Side-chain recognition between a minibinder and a DUF309 protein

The target is a DUF309 domain-containing protein from a Pseudomonadota bacterium, and the sequence used may be one domain of it.

Target sequence: MPIQKFDPFEDRLSRDIRNTLSKSLMKALDSRDLAIVEKTAGIYLHQDIPAPYLGYIRDRLERYRMSLDTIRQKKLTDPFTEALALWDNHLFFEVHERLEKIWMTAEGDQKKALQAMIRAAGFYIHLAHGNTKAAHSMADKAASALNLWGRALPNFTALNTLVKKLHTHDPVPPELLNS

Starting minibinder, 71 residues: MKFSDMTVEEQLEYAKEQLKELEESGDDSLDTEIQKDYLRRFIRYIEKAIENGDPEDDIEFLVEMHAIYIL

A model of the two together, with the target as the first chain:
């Protein structure tokens, strides 16, 4: 019964909160307005839920605000570049979800490169939760695909740095927007 | 059996059994409806990829991508 930490891989409520907040962020990115995220978080914050859940929600609200501030300040209008802003705030699940939407309609080398970027976010998601075998498999596939097709991603100056981190299974993610 | 050790067909059956359990639970909560929607999404995209004859690596990626929401 006692919750010990926020872990979507172990606990249904953790997973529900993560999924629901990330979905609200996708809407907030489209509108450039955090109101939907704040409303969504409020549903949980008005309940008597254990501290690890509250801590996660508050952490995400702050990181979402920081990411949207960066997106506005830098006038980013491209969803891929928006995802890099999310990445630099260590929002790997949200990066994963944002890139899925672009990937769905992408073609050719760009689709393969976006697939690799989704796997790169997956590496850091799984690594953070101790799923080391899955994480390393995703990192290896992502590095290989980015070596072949990563240049299809426009204005992605951090490509080589990311490939090196993935190839070495480096647990410290690179900054992708600000490098 | 661990989800990652299953074949794609076994992963589909697992997702269908989970969905059936939730549908039969009588639980009308928002959280349960959201979980059912993610299970339906997993099943739909993976079955469509198999039906289309997509390459094995593409199907593997779809499983990786969609499973994170339901595990």

The site is largely helical and mixes nonpolar side chains, including target F93, W103, I118 and I125, with charged ones, including target D16, E100, R119 and K141. The starting binder meets it with its second and third helices. Nothing here is measured in a laboratory: all structures and outcomes are computed. Each trial makes one or more replacements in the current lead, the best binder so far.

Trial 1. For Y69W, the prediction is a loss of affinity. Binder Y69, in the third helix, lies against target F93, E97 and E100 and hydrogen-bonds to E100. Tryptophan keeps the first two neighbours but loses E100, suggesting that the tyrosine hydroxyl is worth more here than a larger ring.

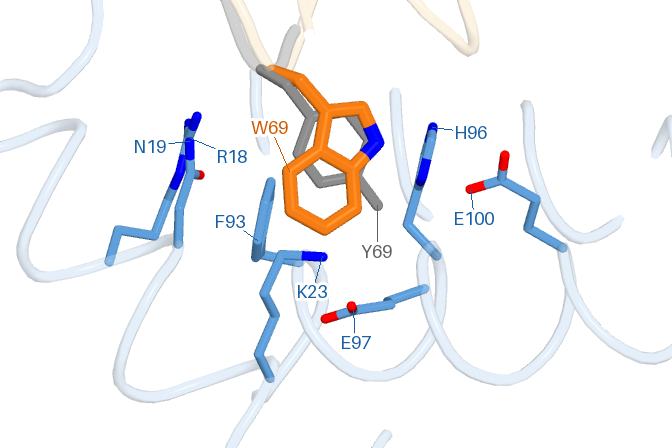
Y69W near target F93, E97 and E100, with the old side chain gray, the new one orange and target residues blue. Only one of the repeated predictions is pictured each time, with dashes for its possible hydrogen bonds; the discussion ignores those that don't recur across predictions.

Trial 2. Together, F61V, E64W and I70Q are expected to leave the binder far less able to bind. In the third helix, valine gives up the phenylalanine's contacts with target W103, Q115 and I118, while tryptophan trades salt bridges to target R119 and K141 for contact with H126 and A134. Binder position 70 stays peripheral. Either loss could be responsible.

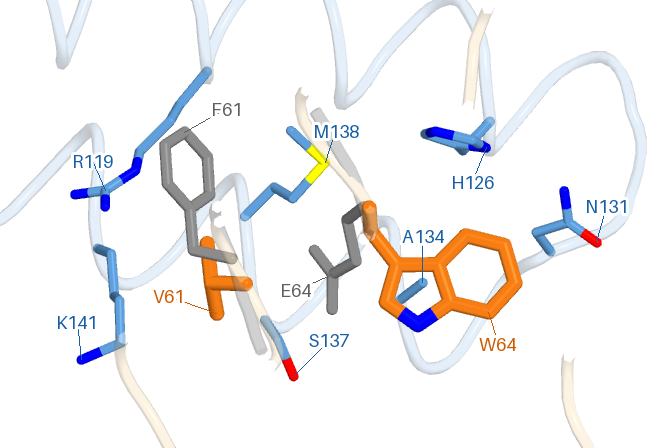
F61V and E64W near target R119, H126, M138 and K141, with the old binder laid onto the new pose.

Trial 3. The Y45K, F61L and I68A variant is modelled as binding far less tightly than the current lead. Leucine keeps the neighbours of binder F61, but lysine only grazes target M104, where the tyrosine rested. Alanine retains a backbone hydrogen bond to target R18 while losing F9, F93 and I125, plausibly leaving that nonpolar patch underfilled.

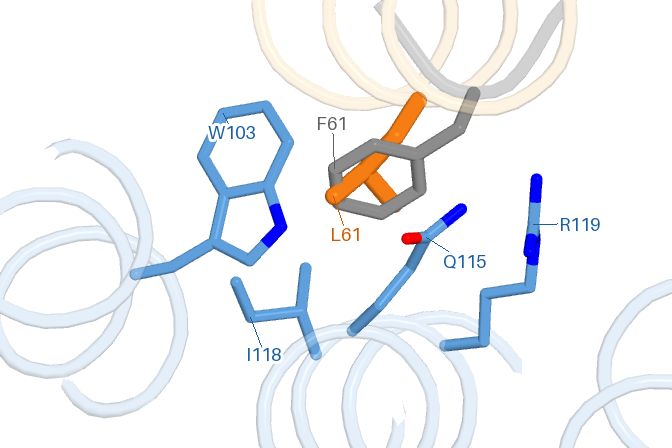
F61L among target W103, Q115, I118 and R119.

Trial 4. With F61A introduced, predicted affinity falls. A methyl group cannot span target W103, Q115, I118 and R119 as the ring does, and the salt bridge from binder E60 to target K141 also disappears. This single replacement suggests that the surface buried by phenylalanine matters.

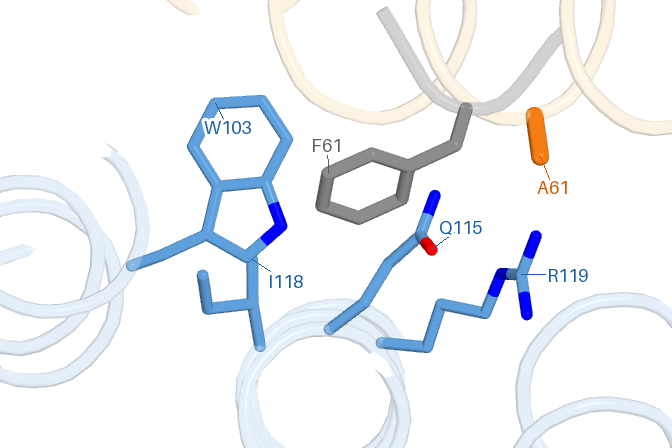
F61A beside target W103, Q115, I118 and R119.

Trial 5. For D31E, F61L and L62Y, the computation points to weaker binding. Glutamate, in the second helix, gains a hydrogen bond to target Y44, and tyrosine preserves contact with target W103. This time, however, leucine loses target W103 and I118, and binder M65 loses target H96 and E100. Looser third-helix packing may outweigh the new bond.

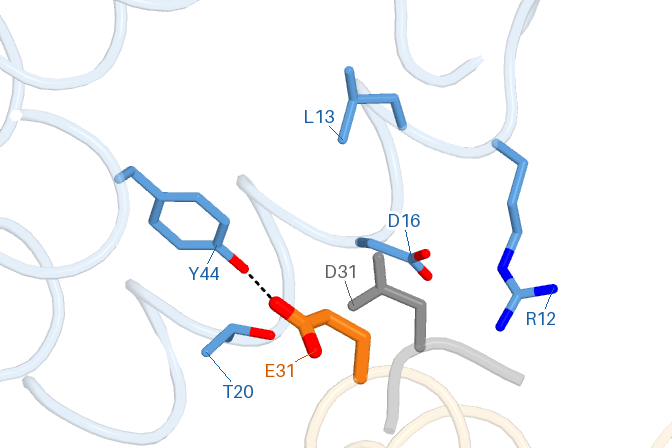
D31E near target D16, T20 and Y44.

Trial 6. The combination Y45W, F61L and L62E is predicted to leave the binder much less able to bind. Tryptophan still rests on target M104, but binder positions 61 and 62 both give up their close fit to target W103. A carboxylate is a poor substitute for leucine against an indole ring, although its share of the loss is not isolated.

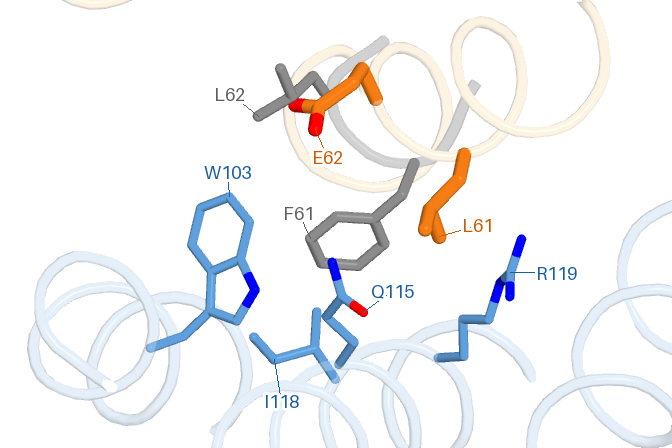
F61L and L62E near target W103, Q115, I118 and R119.

Trial 7. The I34S, D57Y and M65Q variant is computed to bind about as tightly as the current lead. Serine hydrogen-bonds to target T20, and tyrosine reaches target M104 and K111. Glutamine bonds to target H96 but lacks the methionine's contacts with E100 and W103. Gains and losses may cancel, and the replacements are not kept.

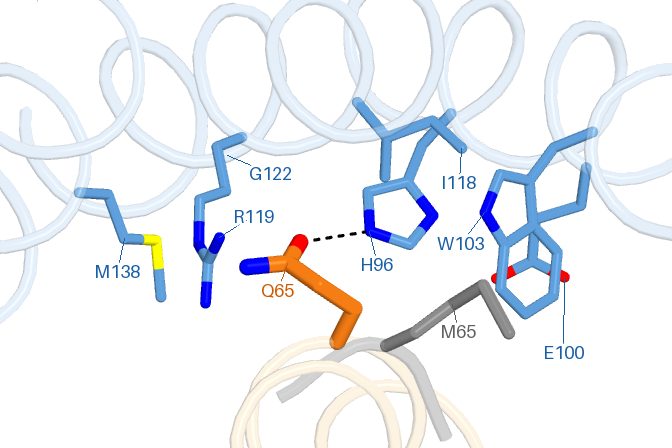
M65Q among target H96, E100, W103 and I118.

Trial 8. With I68E introduced, modelled affinity falls sharply. Glutamate keeps target F9 and gains a hydrogen bond to target H126, yet loses F93 and I125. The likely difficulty is the cost of stripping water from a charge in nonpolar surroundings, which the new bond does not repay.

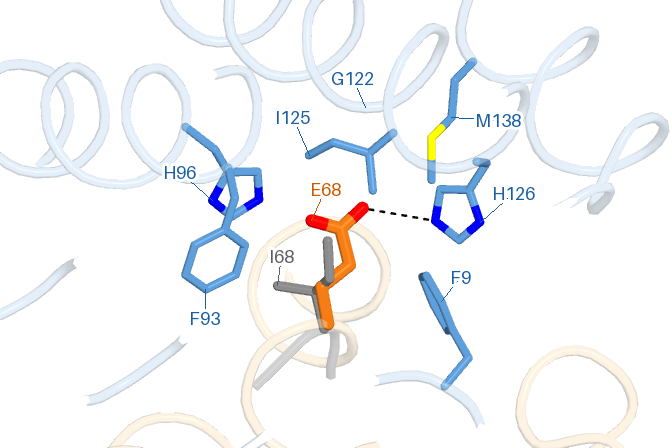
I68E among target F9, F93, I125 and H126.

Trial 9. For Y38L, D58L and F61Y, the prediction is lower affinity. Binder position 38 lets go of target N19, and the leucine at 58 only skims target W103 and Q115. Tyrosine keeps the neighbours of binder F61, but binder L62 loses target W103. The added hydroxyl may disturb local packing, though the contacts single out no cause.

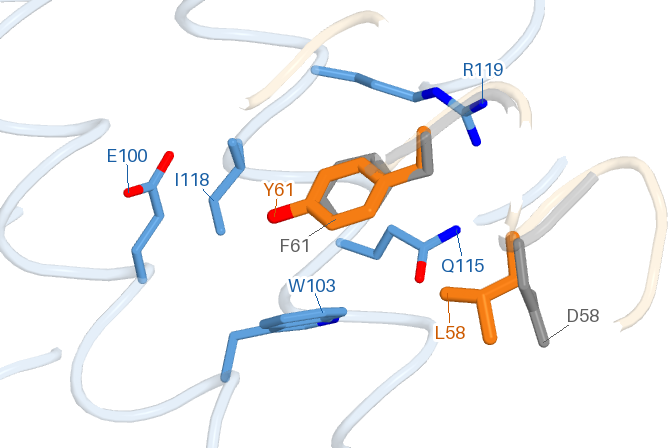
F61Y and D58L near target W103, Q115, I118 and R119.

Trial 10. D31A is expected to leave the binder better able to bind. The aspartate sits close to target D16, another negative charge. Alanine keeps the contact without the charge, so relief of repulsion is the likely explanation. Hydrogen bonds also appear from binder T32 to target R12 and from binder Y69 to target H96. This variant succeeds the starting design as the current lead.

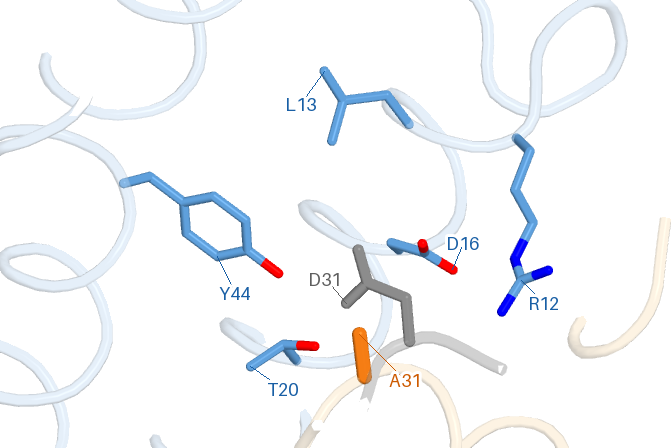
D31A near target R12, D16 and T20.

Trial 11. The I34L, D58M and I68M variant is predicted to bind more tightly than the current lead. Leucine, in the second helix, adds target N19 to existing contacts with T20 and K23. Binder M58 reaches target W103, where aspartate had no lasting partner, and binder M68 adds target H96 while keeping F93 and I125. Broader packing plausibly outweighs the hydrogen bonds lost elsewhere. All three replacements are carried forward.

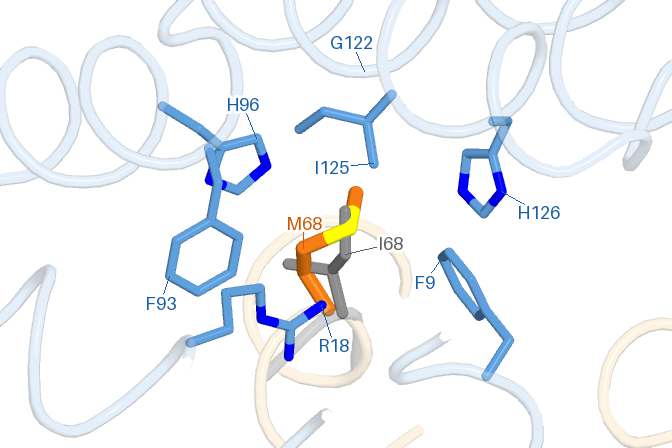
I68M among target F93, H96 and I125.

Trial 12. With S4H, E23Q and L71G introduced, computed affinity rises. In the binder's N-terminal loop, histidine settles against target F9, H126 and N131, and nearby binder K2 gains a salt bridge to target E10 and a hydrogen bond to N131. Glycine largely releases target F9, which binder M68 now touches, while binder Q23 stays out of the interface. The newly engaged loop probably helps, and the whole set is kept.

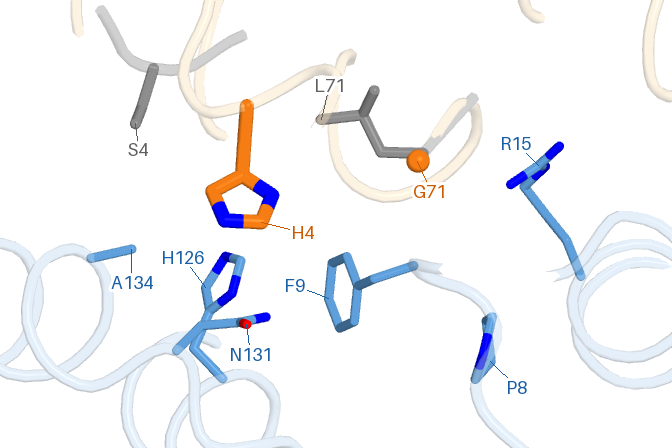
L71G and S4H near target F9, R15, H126 and N131.

Trial 13. For Y38Q, the prediction is little change in affinity. Glutamine loses the tyrosine's contact with target N19, which therefore appears dispensable. The current lead keeps its tyrosine.

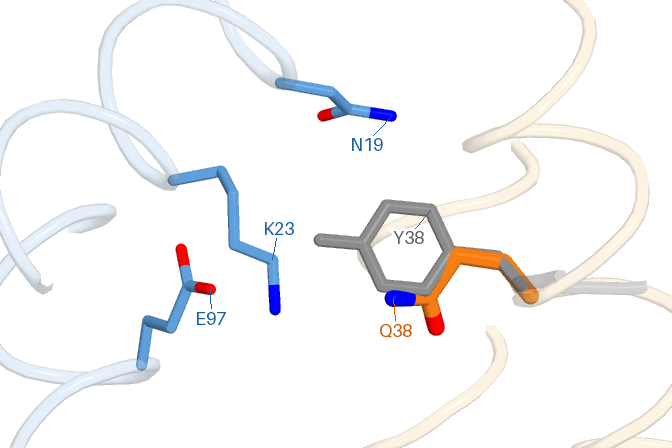
Y38Q near target N19, K23 and E97.

Trial 14. Together, H4Q, A31Q and F61T are expected to leave the binder far less able to bind. Binder Q4 hydrogen-bonds to target N131 but loses F9 and H126, while binder Q31 still touches target D16. Threonine bonds to target Q115 but loses I118 and R119. The new polar bonds seem poor compensation for the packing of two rings.

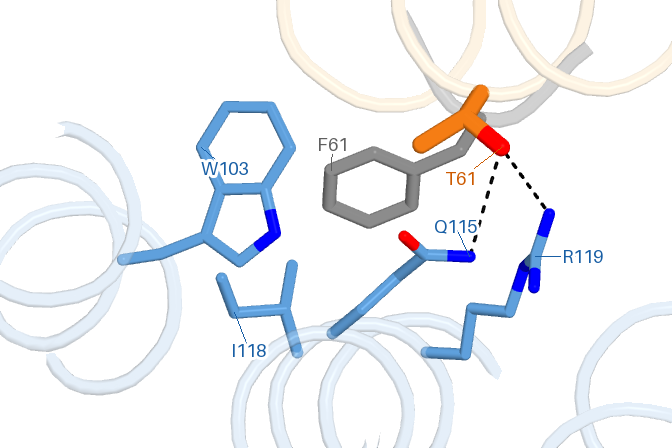
F61T among target W103, Q115, I118 and R119.

Trial 15. The T32S, L34I and E64F variant is modelled as binding much less tightly than the current lead. Serine loses the hydrogen bond to target R12, and isoleucine loses target N19. Phenylalanine packs widely, against target H96, I118 and M138 among others, but cannot form the glutamate's salt bridges to target R119 and K141. Charge pairing may matter more here than added surface.

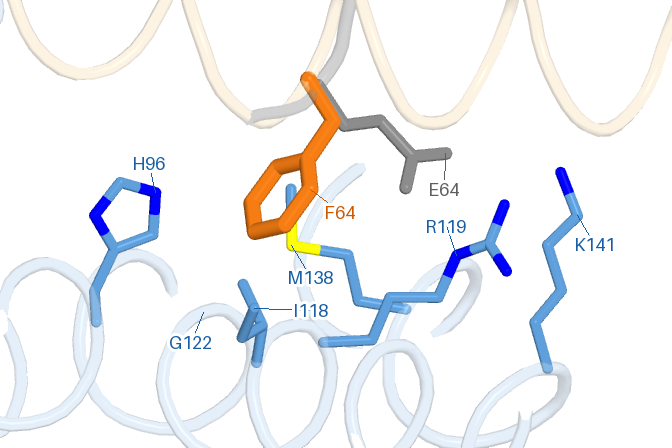
E64F among target H96, R119, M138 and K141.

Trial 16. With H4S, L34I and G71I introduced, predicted affinity falls. Serine loses the histidine's contacts, binder K2 parts from target E10 and N131, and binder I34 again misses target N19. A new backbone hydrogen bond from binder I71 to target R15 apparently does not make up the difference.

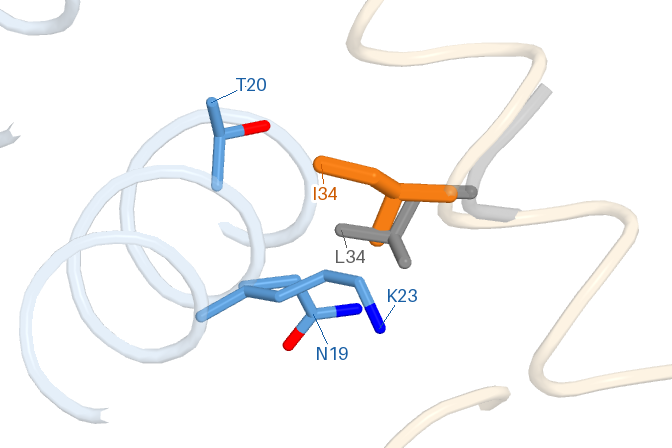
L34I beside target N19, T20 and K23.

Trial 17. For H4W, F61T and Y69D, the computation points to a large loss of affinity. Tryptophan shifts from target F9 and N131 toward A134 and M138, and threonine again lacks target I118. Aspartate abandons target F93, E97 and E100, and its charge is probably unwelcome near those two glutamates. Each replacement may contribute.

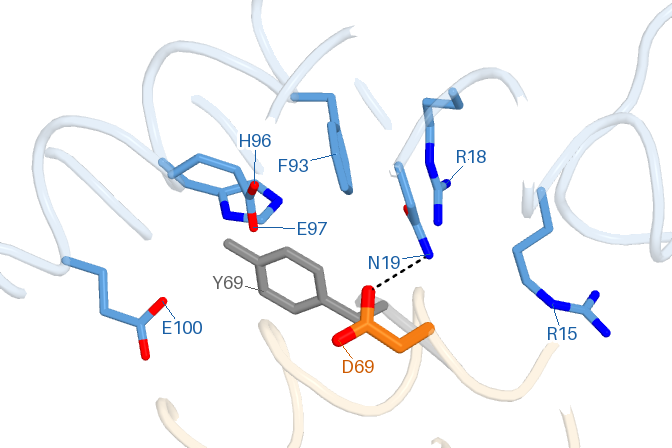
Y69D near target R15, F93, E97 and E100.

The best design overall is the lead from trial 12, carrying S4H, E23Q, D31A, I34L, D58M, I68M and L71G. It is predicted to bind far better than the starting design, and its interface is modelled with confidence.

Final sequence: MKFHDMTVEEQLEYAKEQLKELQESGDDSLATELQKDYLRRFIRYIEKAIENGDPEDMIEFLVEMHAMYIG

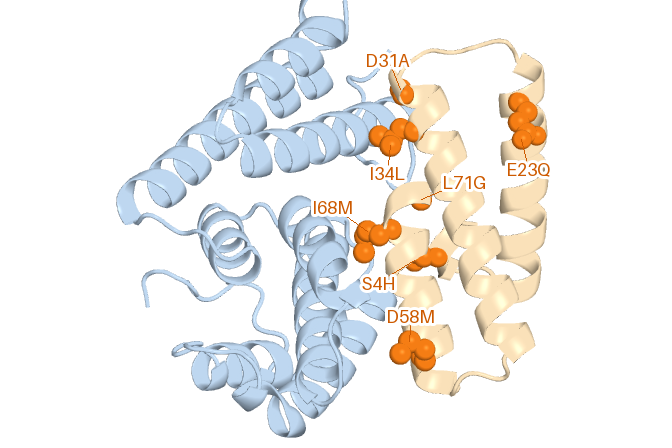
The whole final complex, with the target pale blue, the binder pale orange and side chains that differ from the start as orange spheres.

The predictions favor a binder whose third helix covers the target's nonpolar surface while satisfying the charges around it. Single replacements support phenylalanine at binder position 61, against target W103 and I118, and tyrosine at 69, bonded to target E100. Binder position 68 appears to need a sizeable nonpolar side chain, isoleucine or methionine, against target F93 and I125. Combined replacements suggest, less firmly, nonpolar residues at binder 58 and 62 beside target W103, and glutamate at binder 64 to pair with target R119 and K141.

Beyond that helix, the predictions favor a small neutral residue at binder 31 and, as parts of improving sets, leucine at 34 and histidine at 4. Binder position 38 tolerates glutamine. They disfavor a negative charge facing target D16 or the F93 patch, a small side chain in place of binder F61, and aromatic bulk that costs the salt bridges of binder E64.